# Shaping a nanobody against a minor capsid protein

Our target is a minor capsid protein from Selenomonadaceae, possibly just one domain of it: MQIDVVRARARAEIERLYDGRCTIYRYVQGKAAGGENIKTREELYSDVSCRLSYDSAPAASDSDTVDTLAQDITLFLPPEADVPAGCYIVVSQAGKTQTYQNSGHPKVYFTHQEIKLDVVKDRV

Our starting nanobody, numbered sequentially along its chain: QVQLVESGGGLVQPGGSLRLSCAASGFTISRAAMGWYRQAPGKQRELVARFLNGKYFAYADSVKGRFTISGDNAKNTVYLQMNSLKPEDTAVYYCNAVVLSTGSNYELLDYWGQGTQVTVSS

Structure prediction before any mutation:
């Protein structure tokens, strides 16, 4: 069996686990008609099948006086989706919709990519 | 070697239609993020439409409902059907491809065509 056929089958198996949808956008610098700088929303990808995964890190063991739970939030996507730093990612999965922002470099494999996400906090 | 060749540009009256083509070689469009960008004189290049892996579509708000991106895997060609054209659609249109390298490191490689002029004028 050729390596290309094996890789295609592995990718299809991973993608069958995708039960979420995401839309990815960023803001880009532009100019208004009067010449002032503005930022416009640029939607890079829409309604892409994906999977959101949580990985809870254990709390520090020498004292449990800190009441914080760290979570690693990872988005699984097709590897061809180029997601620049500073994108906003709206993920709908399991009846919930949440906005994230990507951080760090993605891990890219033949079958998928893994993007670390931070939750976008609302501010007043 | 990766190549992208655009065609189908031209002069058209407002309200008219054009169909742009982007013939790709050196990779398979069903395993790439294909896109159309445009650049008017004195403006920055802007994304018009995206076609990820032949499955997922995104459009700039300014073209939604008027433009349709599509692909023909057998011809390895991506199209942009442009309807209800307006003078503000006047620009050079560039085909773009983001392709995953399969060498020792998996990298996303960015390729551009030479562009095709679209002019919408009465």
């Amino acid at each position: 069996m050729q390596i290309d056929v094996v890789r295609a089958r592995a990718r299809a198996e991973i993608e069958r686990l995708y039960d979420g949808r995401c839309t990815i956008y960023r803001y880009v610098q532009g100019k208004a008609a009067g010449g002032e700088n503005i930022k416009t929303r640029e939607e890079l990808y829409s309604d892409v099948s994906c999977r959101l995964s949580y990985d809870s890190a254990p709390a520090a063991s020498d004292s449990d006086t800190v009441d914080t739970l760290a979570q690693d939030i990872t988005l699984f996507l097709p590897p061809e989706a180029d997601v620049p730093a500073g994108c906003y990612i709206v993920v709908s999965q399991a009846g919930k919709t949440q906005t994230y922002q990507n951080s760090g470099h993605p891990k890219v494999y033949f079958t998928h990519q893994e993007i670390k996400l931070d939750v976008v906090k609302d501010r007043v | 070697q990766v190549q992208l060749v655009e065609s189908g540009g031209g002069l058209v009256q407002p309200g008219g239609s054009l169909r742009l083509s982007c013939a790709a070689s050196g990779f398979t469009i069903s395993r790439a993020a294909m896109g159309w960008y445009r650049q008017a004189p004195g403006k920055q290049r802007e994304l018009v439409a995206r076609f990820l892996n032949g499955k997922y579509f995104a459009y700039a708000d300014s073209v939604k409902g008027r433009f349709t991106i599509s692909g023909d895997n057998a011809k390895n060609t991506v199209y942009l059907q442009m309807n209800s054209l307006k003078p503000e659609d006047t620009a050079v249109y560039y085909c773009n491809a983001v392709v995953l390298s399969t060498g020792s490191n998996y990298e996303l490689l960015d390729y551009w065509g030479q562009g095709t002029q679209v002019t919408v004028s009465s």

All the structures here are computed, and every verdict on binding comes from calculation rather than experiment.

## The loops around target E80

We begin with A32->E, Y106->D and L108->W. On the binder, A32 grazes target E80, Y106 lies against target V108, Y109 and F110, and L108 rests on E80 and D82. The calculation strongly disfavors this variant and finds no reliable pose. Adding acids near an acidic patch while removing an aromatic contact may be to blame.

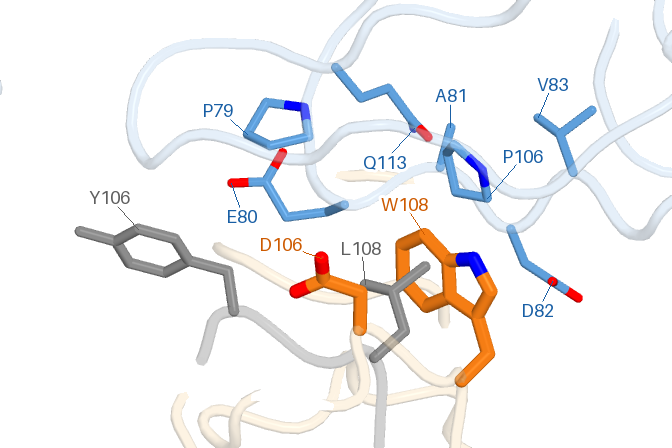
Binder L108->W and Y106->D near target P79 to D82, with old side chains in gray, new ones in orange and target residues in blue. The close-ups each come from a single predicted structure, whose polar contacts are dashed; the discussion ignores those that don't recur across predictions.

Next come N53->L and F57->R, both in CDR2. N53 hydrogen-bonds to target E80, while F57 only brushes S46. The variant ranks far worse than the start, again without a trustworthy pose. Leucine's side chain cannot replace that hydrogen bond, which is one plausible cost.

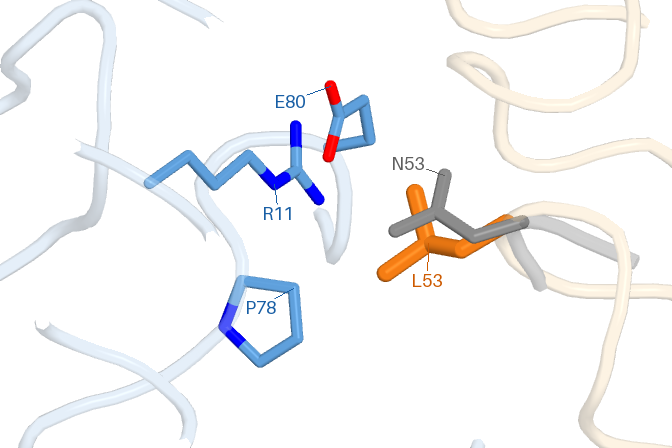
N53->L, laid onto the earlier pose, beside target R11, P78 and E80.

Now take N53->R, F57->W and Y106->G, changing the residues that meet target E80, S46 and the V108 to F110 stretch. This is heavily disfavored, and no convincing complex forms. Arginine might suit E80, but target R11 is also close, and glycine gives up the tyrosine ring.

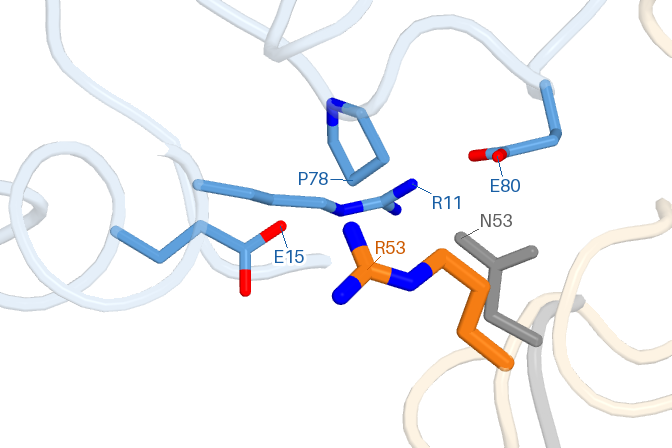
N53->R, overlaid on the earlier pose, with target R11, E15, P78 and E80.

## The strand edge and the acidic loop

Consider A58->G, T102->G and L108->R. Binder A58 sits against target Y45, T102 has no lasting contact, and L108 lies on E80 and D82. The calculation favors this variant, and all three substitutions enter our incumbent, the best design so far.

R108 hydrogen-bonds to the target backbone at P79 and A81, and to Q113. Meanwhile binder F57, G58 and Y59 pair backbone to backbone with target S46, L44 and E43. Losing a methyl group may let the strands approach, while arginine suits an acidic loop with available carbonyls. G102 still has no steady partner.

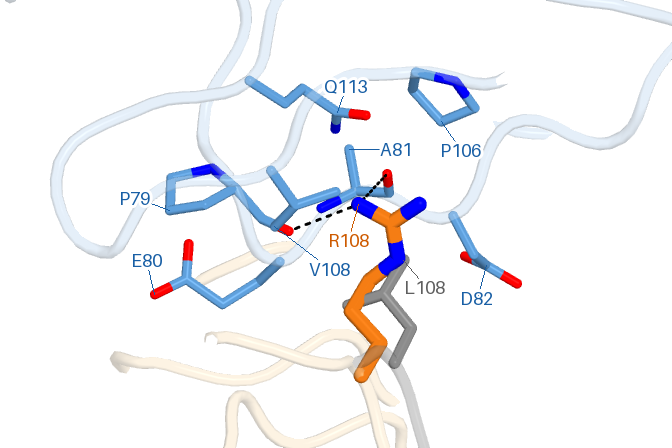
L108->R among target P79, E80, A81, D82 and Q113.

From there we try G58->K and L100->V. G58 pairs with target L44, and L100 touches P79 and F110. The result ranks far worse. K58 reaches the backbone of E43, but the strand pairing at binder 57 to 59 disappears, suggesting that the side chain crowds it. V100 contacts target P79, E80 and V108.

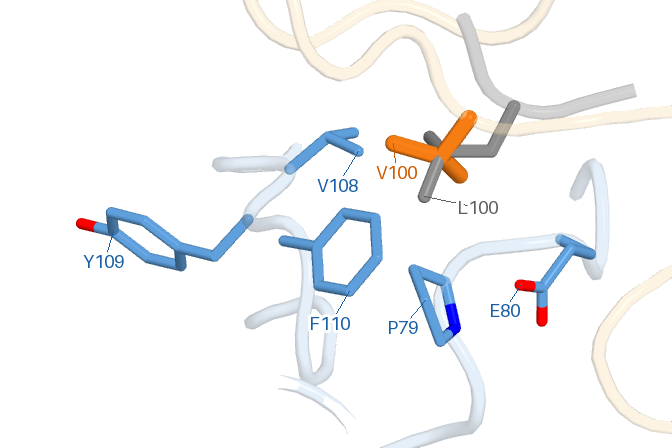
L100->V with target P79, E80 and V108 to F110.

The next variant, G58->A with R108->L, restores the starting residues where the incumbent bonds to target L44 and to P79, A81 and Q113. It ranks worse. A58 leans on E43 and Y45, L108 returns to E80 and D82, and both sets of hydrogen bonds vanish. Since G102 remains, the earlier gain probably comes from position 58, 108 or both.

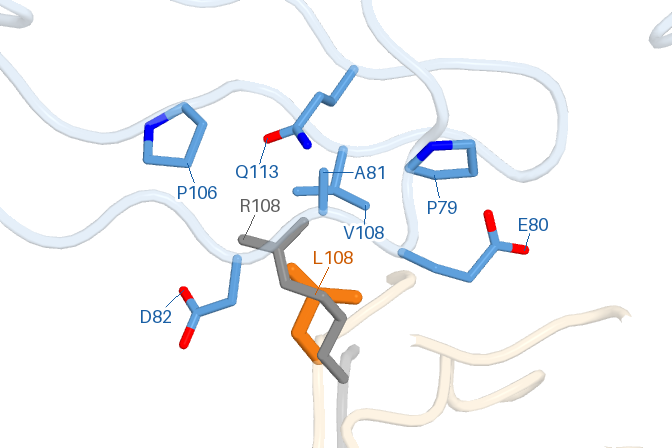
R108->L beside target P79 to D82 and Q113.

We turn to F57->R and S104->L. F57 bonds through its backbone to target S46, and S104 has no persistent contact. This pair is favored and joins the incumbent. R57 keeps the backbone bond, and L104 finds no regular partner. Elsewhere, binder R50 gains a bond to the backbone of D82 but nears target R26, and G58 loses its bond to L44. These contacts do not clearly explain the gain, although R57's tolerance here casts suspicion on its earlier companion, N53->L.

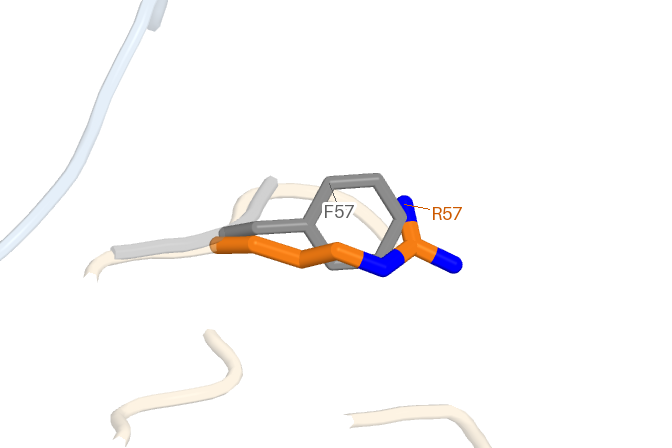
F57->R, with no target residue near enough to draw.

## The surface from target Y45 to D82

Here we have L52->I and N53->D. L52 nestles against target Y45, E80 and A81, and N53 hydrogen-bonds to E80. The calculation disfavors the pair. I52 loses E80, while D53 forms a salt bridge with target R11 but sits near E15 and E80. That repulsion may outweigh the new bridge.

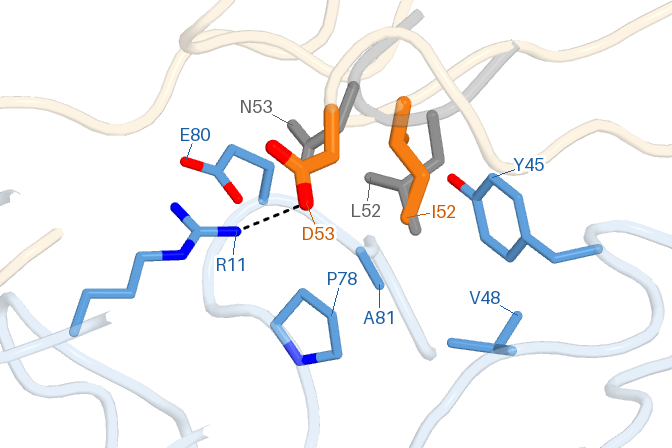
L52->I and N53->D near target R11, Y45, E80 and A81.

Then come A33->F, L52->V and G58->S. A33 lightly touches target Y45 and E80, L52 covers those residues and A81, and G58 skims E43 to Y45. This ranks far worse, with no dependable pose. Crowding at 33 or 58, or a gap at 52, could each contribute.

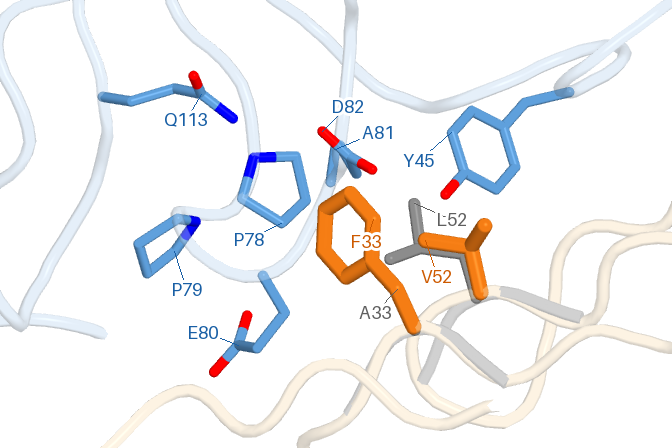
L52->V and A33->F, placed on the earlier pose, near target Y45 and P78 to D82.

Now A32->S and V98->K, at binder positions that make only glancing contact with target E80 and D82, respectively. The variant ranks better and becomes the incumbent. S32 remains peripheral, but K98 settles against D82. Binder L100 adds target V108, and R108 trades its Q113 bond for one to the backbone of E80. More positive charge beside the acidic loop is a reasonable explanation, though the two substitutions are never separated.

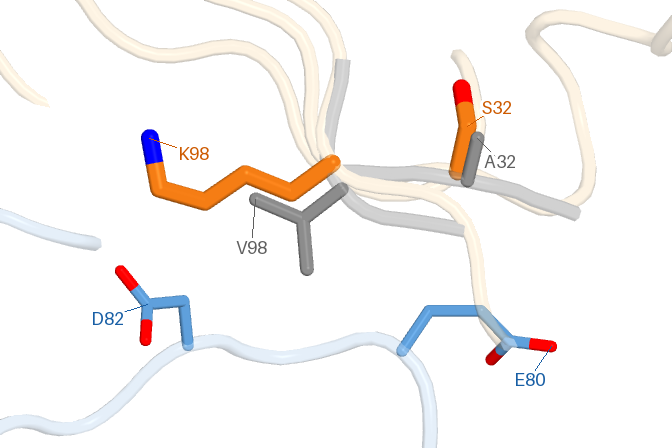
V98->K and A32->S with target E80 and D82.

## CDR2 and its neighbors

Our next pair is L52->I and Y59->W. L52 contacts target Y45, E80 and A81, and Y59 pairs with the backbone of E43. The calculation strongly disfavors it. Both new residues retain those contacts, yet binder D61 loses its hold on target R41. Perhaps the larger ring disturbs that end of the strand.

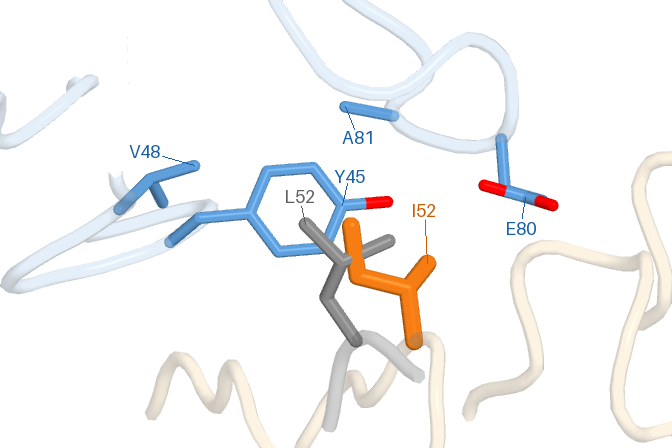
L52->I against target Y45, V48, E80 and A81.

With S32->Q and G58->F, we change residues that just reach target E80 and the E43 to Y45 strand. The variant ranks far below the incumbent and has no credible pose. A ring at 58 would plausibly hold the strands apart.

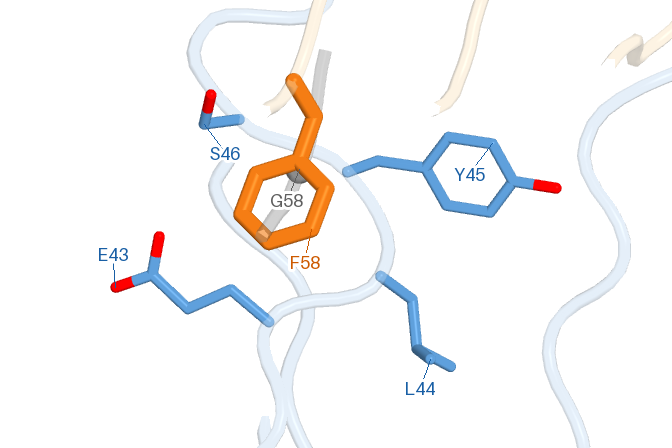
G58->F alongside target E43 to S46.

Next are R50->Q, Y56->F and G58->I. R50 touches target L44, hydrogen-bonds to Y45 and forms a salt bridge with D82. Y56 rests on D47 and V48, and G58 lies beside the strand. This is strongly disfavored, and the binder cannot be placed reliably. Losing R50's charge and adding bulk at 58 are both suspects.

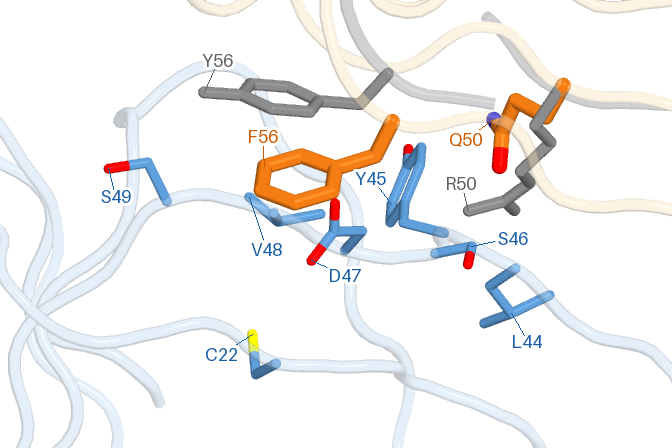
Y56->F and R50->Q, set on the earlier pose, along target L44 to S49.

Take L52->R, Y56->E and L100->I. The original residues cover, in turn, target Y45, E80 and A81; D47 and V48; and P79, E80 and V108. The variant ranks far worse, with its pose unresolved. Charges probably fit poorly in these largely nonpolar contacts, especially a glutamate beside D47.

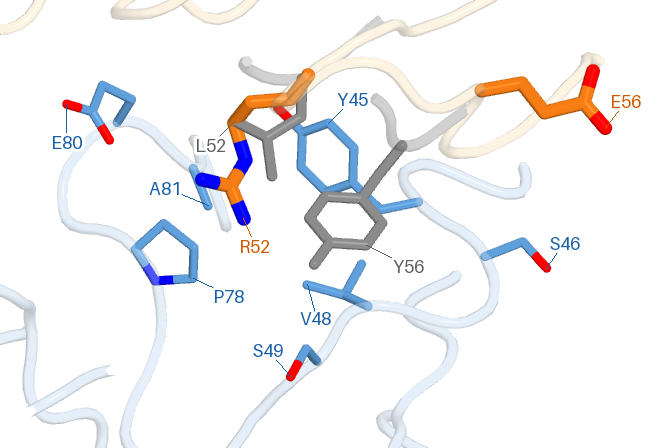
L52->R and Y56->E, superimposed on the earlier pose, near target Y45, V48, E80 and A81.

We follow with L52->I, N53->H and R57->K, at the contacts with target Y45, E80 and A81, the E80 hydrogen bond, and the S46 pairing. The calculation disfavors this by a wide margin. I52 adds P78 and K57 keeps S46, but H53 lies against R11 with no bond to E80. Binder Y59 and D61 also lose their backbone pairing, so small changes may be shifting the whole strand.

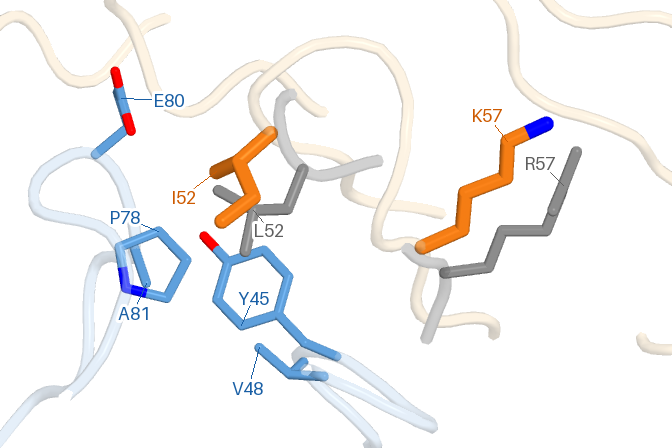
L52->I and R57->K, with target Y45, V48, P78, E80 and A81.

## CDR1 and the flanks of the interface

Now S32->P and Y59->L. S32 grazes target E80, and Y59 bonds to the backbone of E43. This ranks far worse. P32 has no steady contact, L59 loses the pairing, and binder R50 and N53 lose hydrogen bonds to Y45 and E80, although S30 gains one to E80. Proline may reshape CDR1, or position 59 may need its ring.

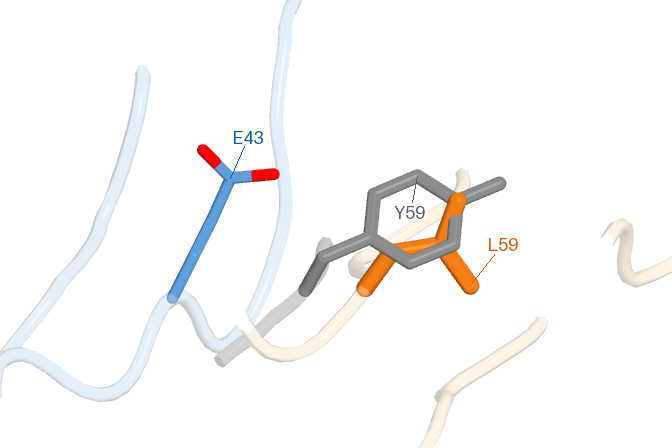
Y59->L next to target E43.

Consider S32->R, N53->F and R108->S. S32 brushes target E80, N53 hydrogen-bonds to it, and R108 binds the P79 to A81 backbone while forming a salt bridge with D82. The variant is heavily disfavored. Neither R32 nor S108 holds a contact, and F53 merely lies against P78 and E80. Stripping polar bonds from this loop is the likely cost.

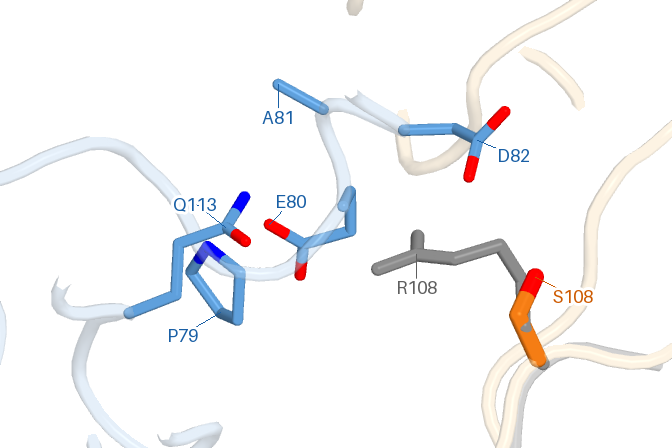
R108->S facing target P79 to D82 and Q113.

Then we have R31->K and Y59->F. R31 forms a salt bridge with target E80 while sitting near R11, and Y59 pairs with E43. The variant ranks about level with the incumbent, which stays. K31 scarcely reaches E80, and F59 preserves the pairing. The hydroxyl at 59 seems dispensable, and losing the salt bridge may be offset by less repulsion from R11.

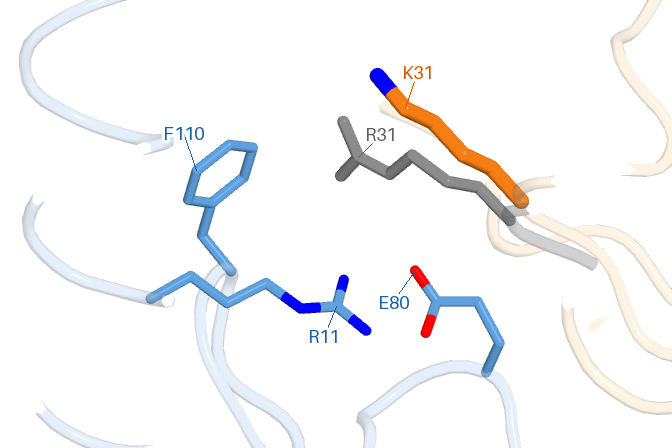
R31->K near target R11, E80 and F110.

## What this target wants

The best design carries A32->S, F57->R, A58->G, V98->K, T102->G, S104->L and L108->R. It ranks far better than the start, and its interface is confidently predicted.

Its sequence is: QVQLVESGGGLVQPGGSLRLSCAASGFTISRSAMGWYRQAPGKQRELVARFLNGKYRGYADSVKGRFTISGDNAKNTVYLQMNSLKPEDTAVYYCNAKVLSGGLNYERLDYWGQGTQVTVSS

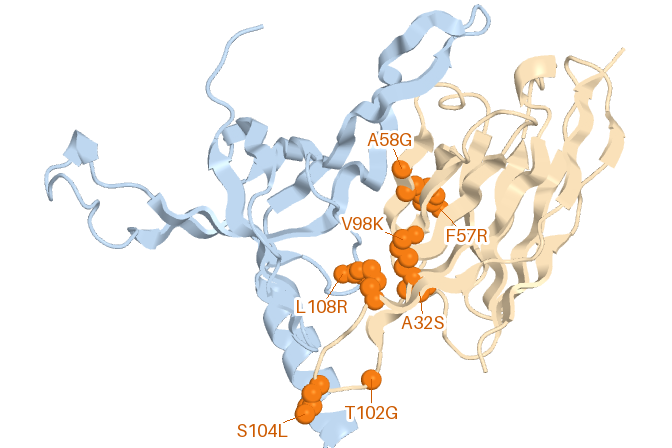
The final complex, with the target in pale blue, the binder in pale orange and side chains that differ from the start as orange spheres.

The predictions favor positive and hydrogen-bonding side chains around the target's P79 to D82 loop. Binder R50 and R108 engage both D82 and the loop's backbone, K98 lies against D82, and N53 bonds to E80.

Along target R41 to S46, they favor backbone pairing through binder 57, 59 and 61, with glycine at 58 and tyrosine or phenylalanine at 59. Framework D61 and K64 add salt bridges to R41 and E43. Nonpolar contacts complete the interface: binder L52 on Y45 and A81, Y56 on V48, L100 on P79 and V108, and Y106 on V108 to F110.

The calculations argue against any side chain at 58, acids facing the acidic loop, and replacing R50, L52, N53, Y106 or R108. Because every variant combines substitutions, these preferences are inferred from patterns, and they are firmest at 52, 53 and 58, where many different replacements all appear in disfavored variants.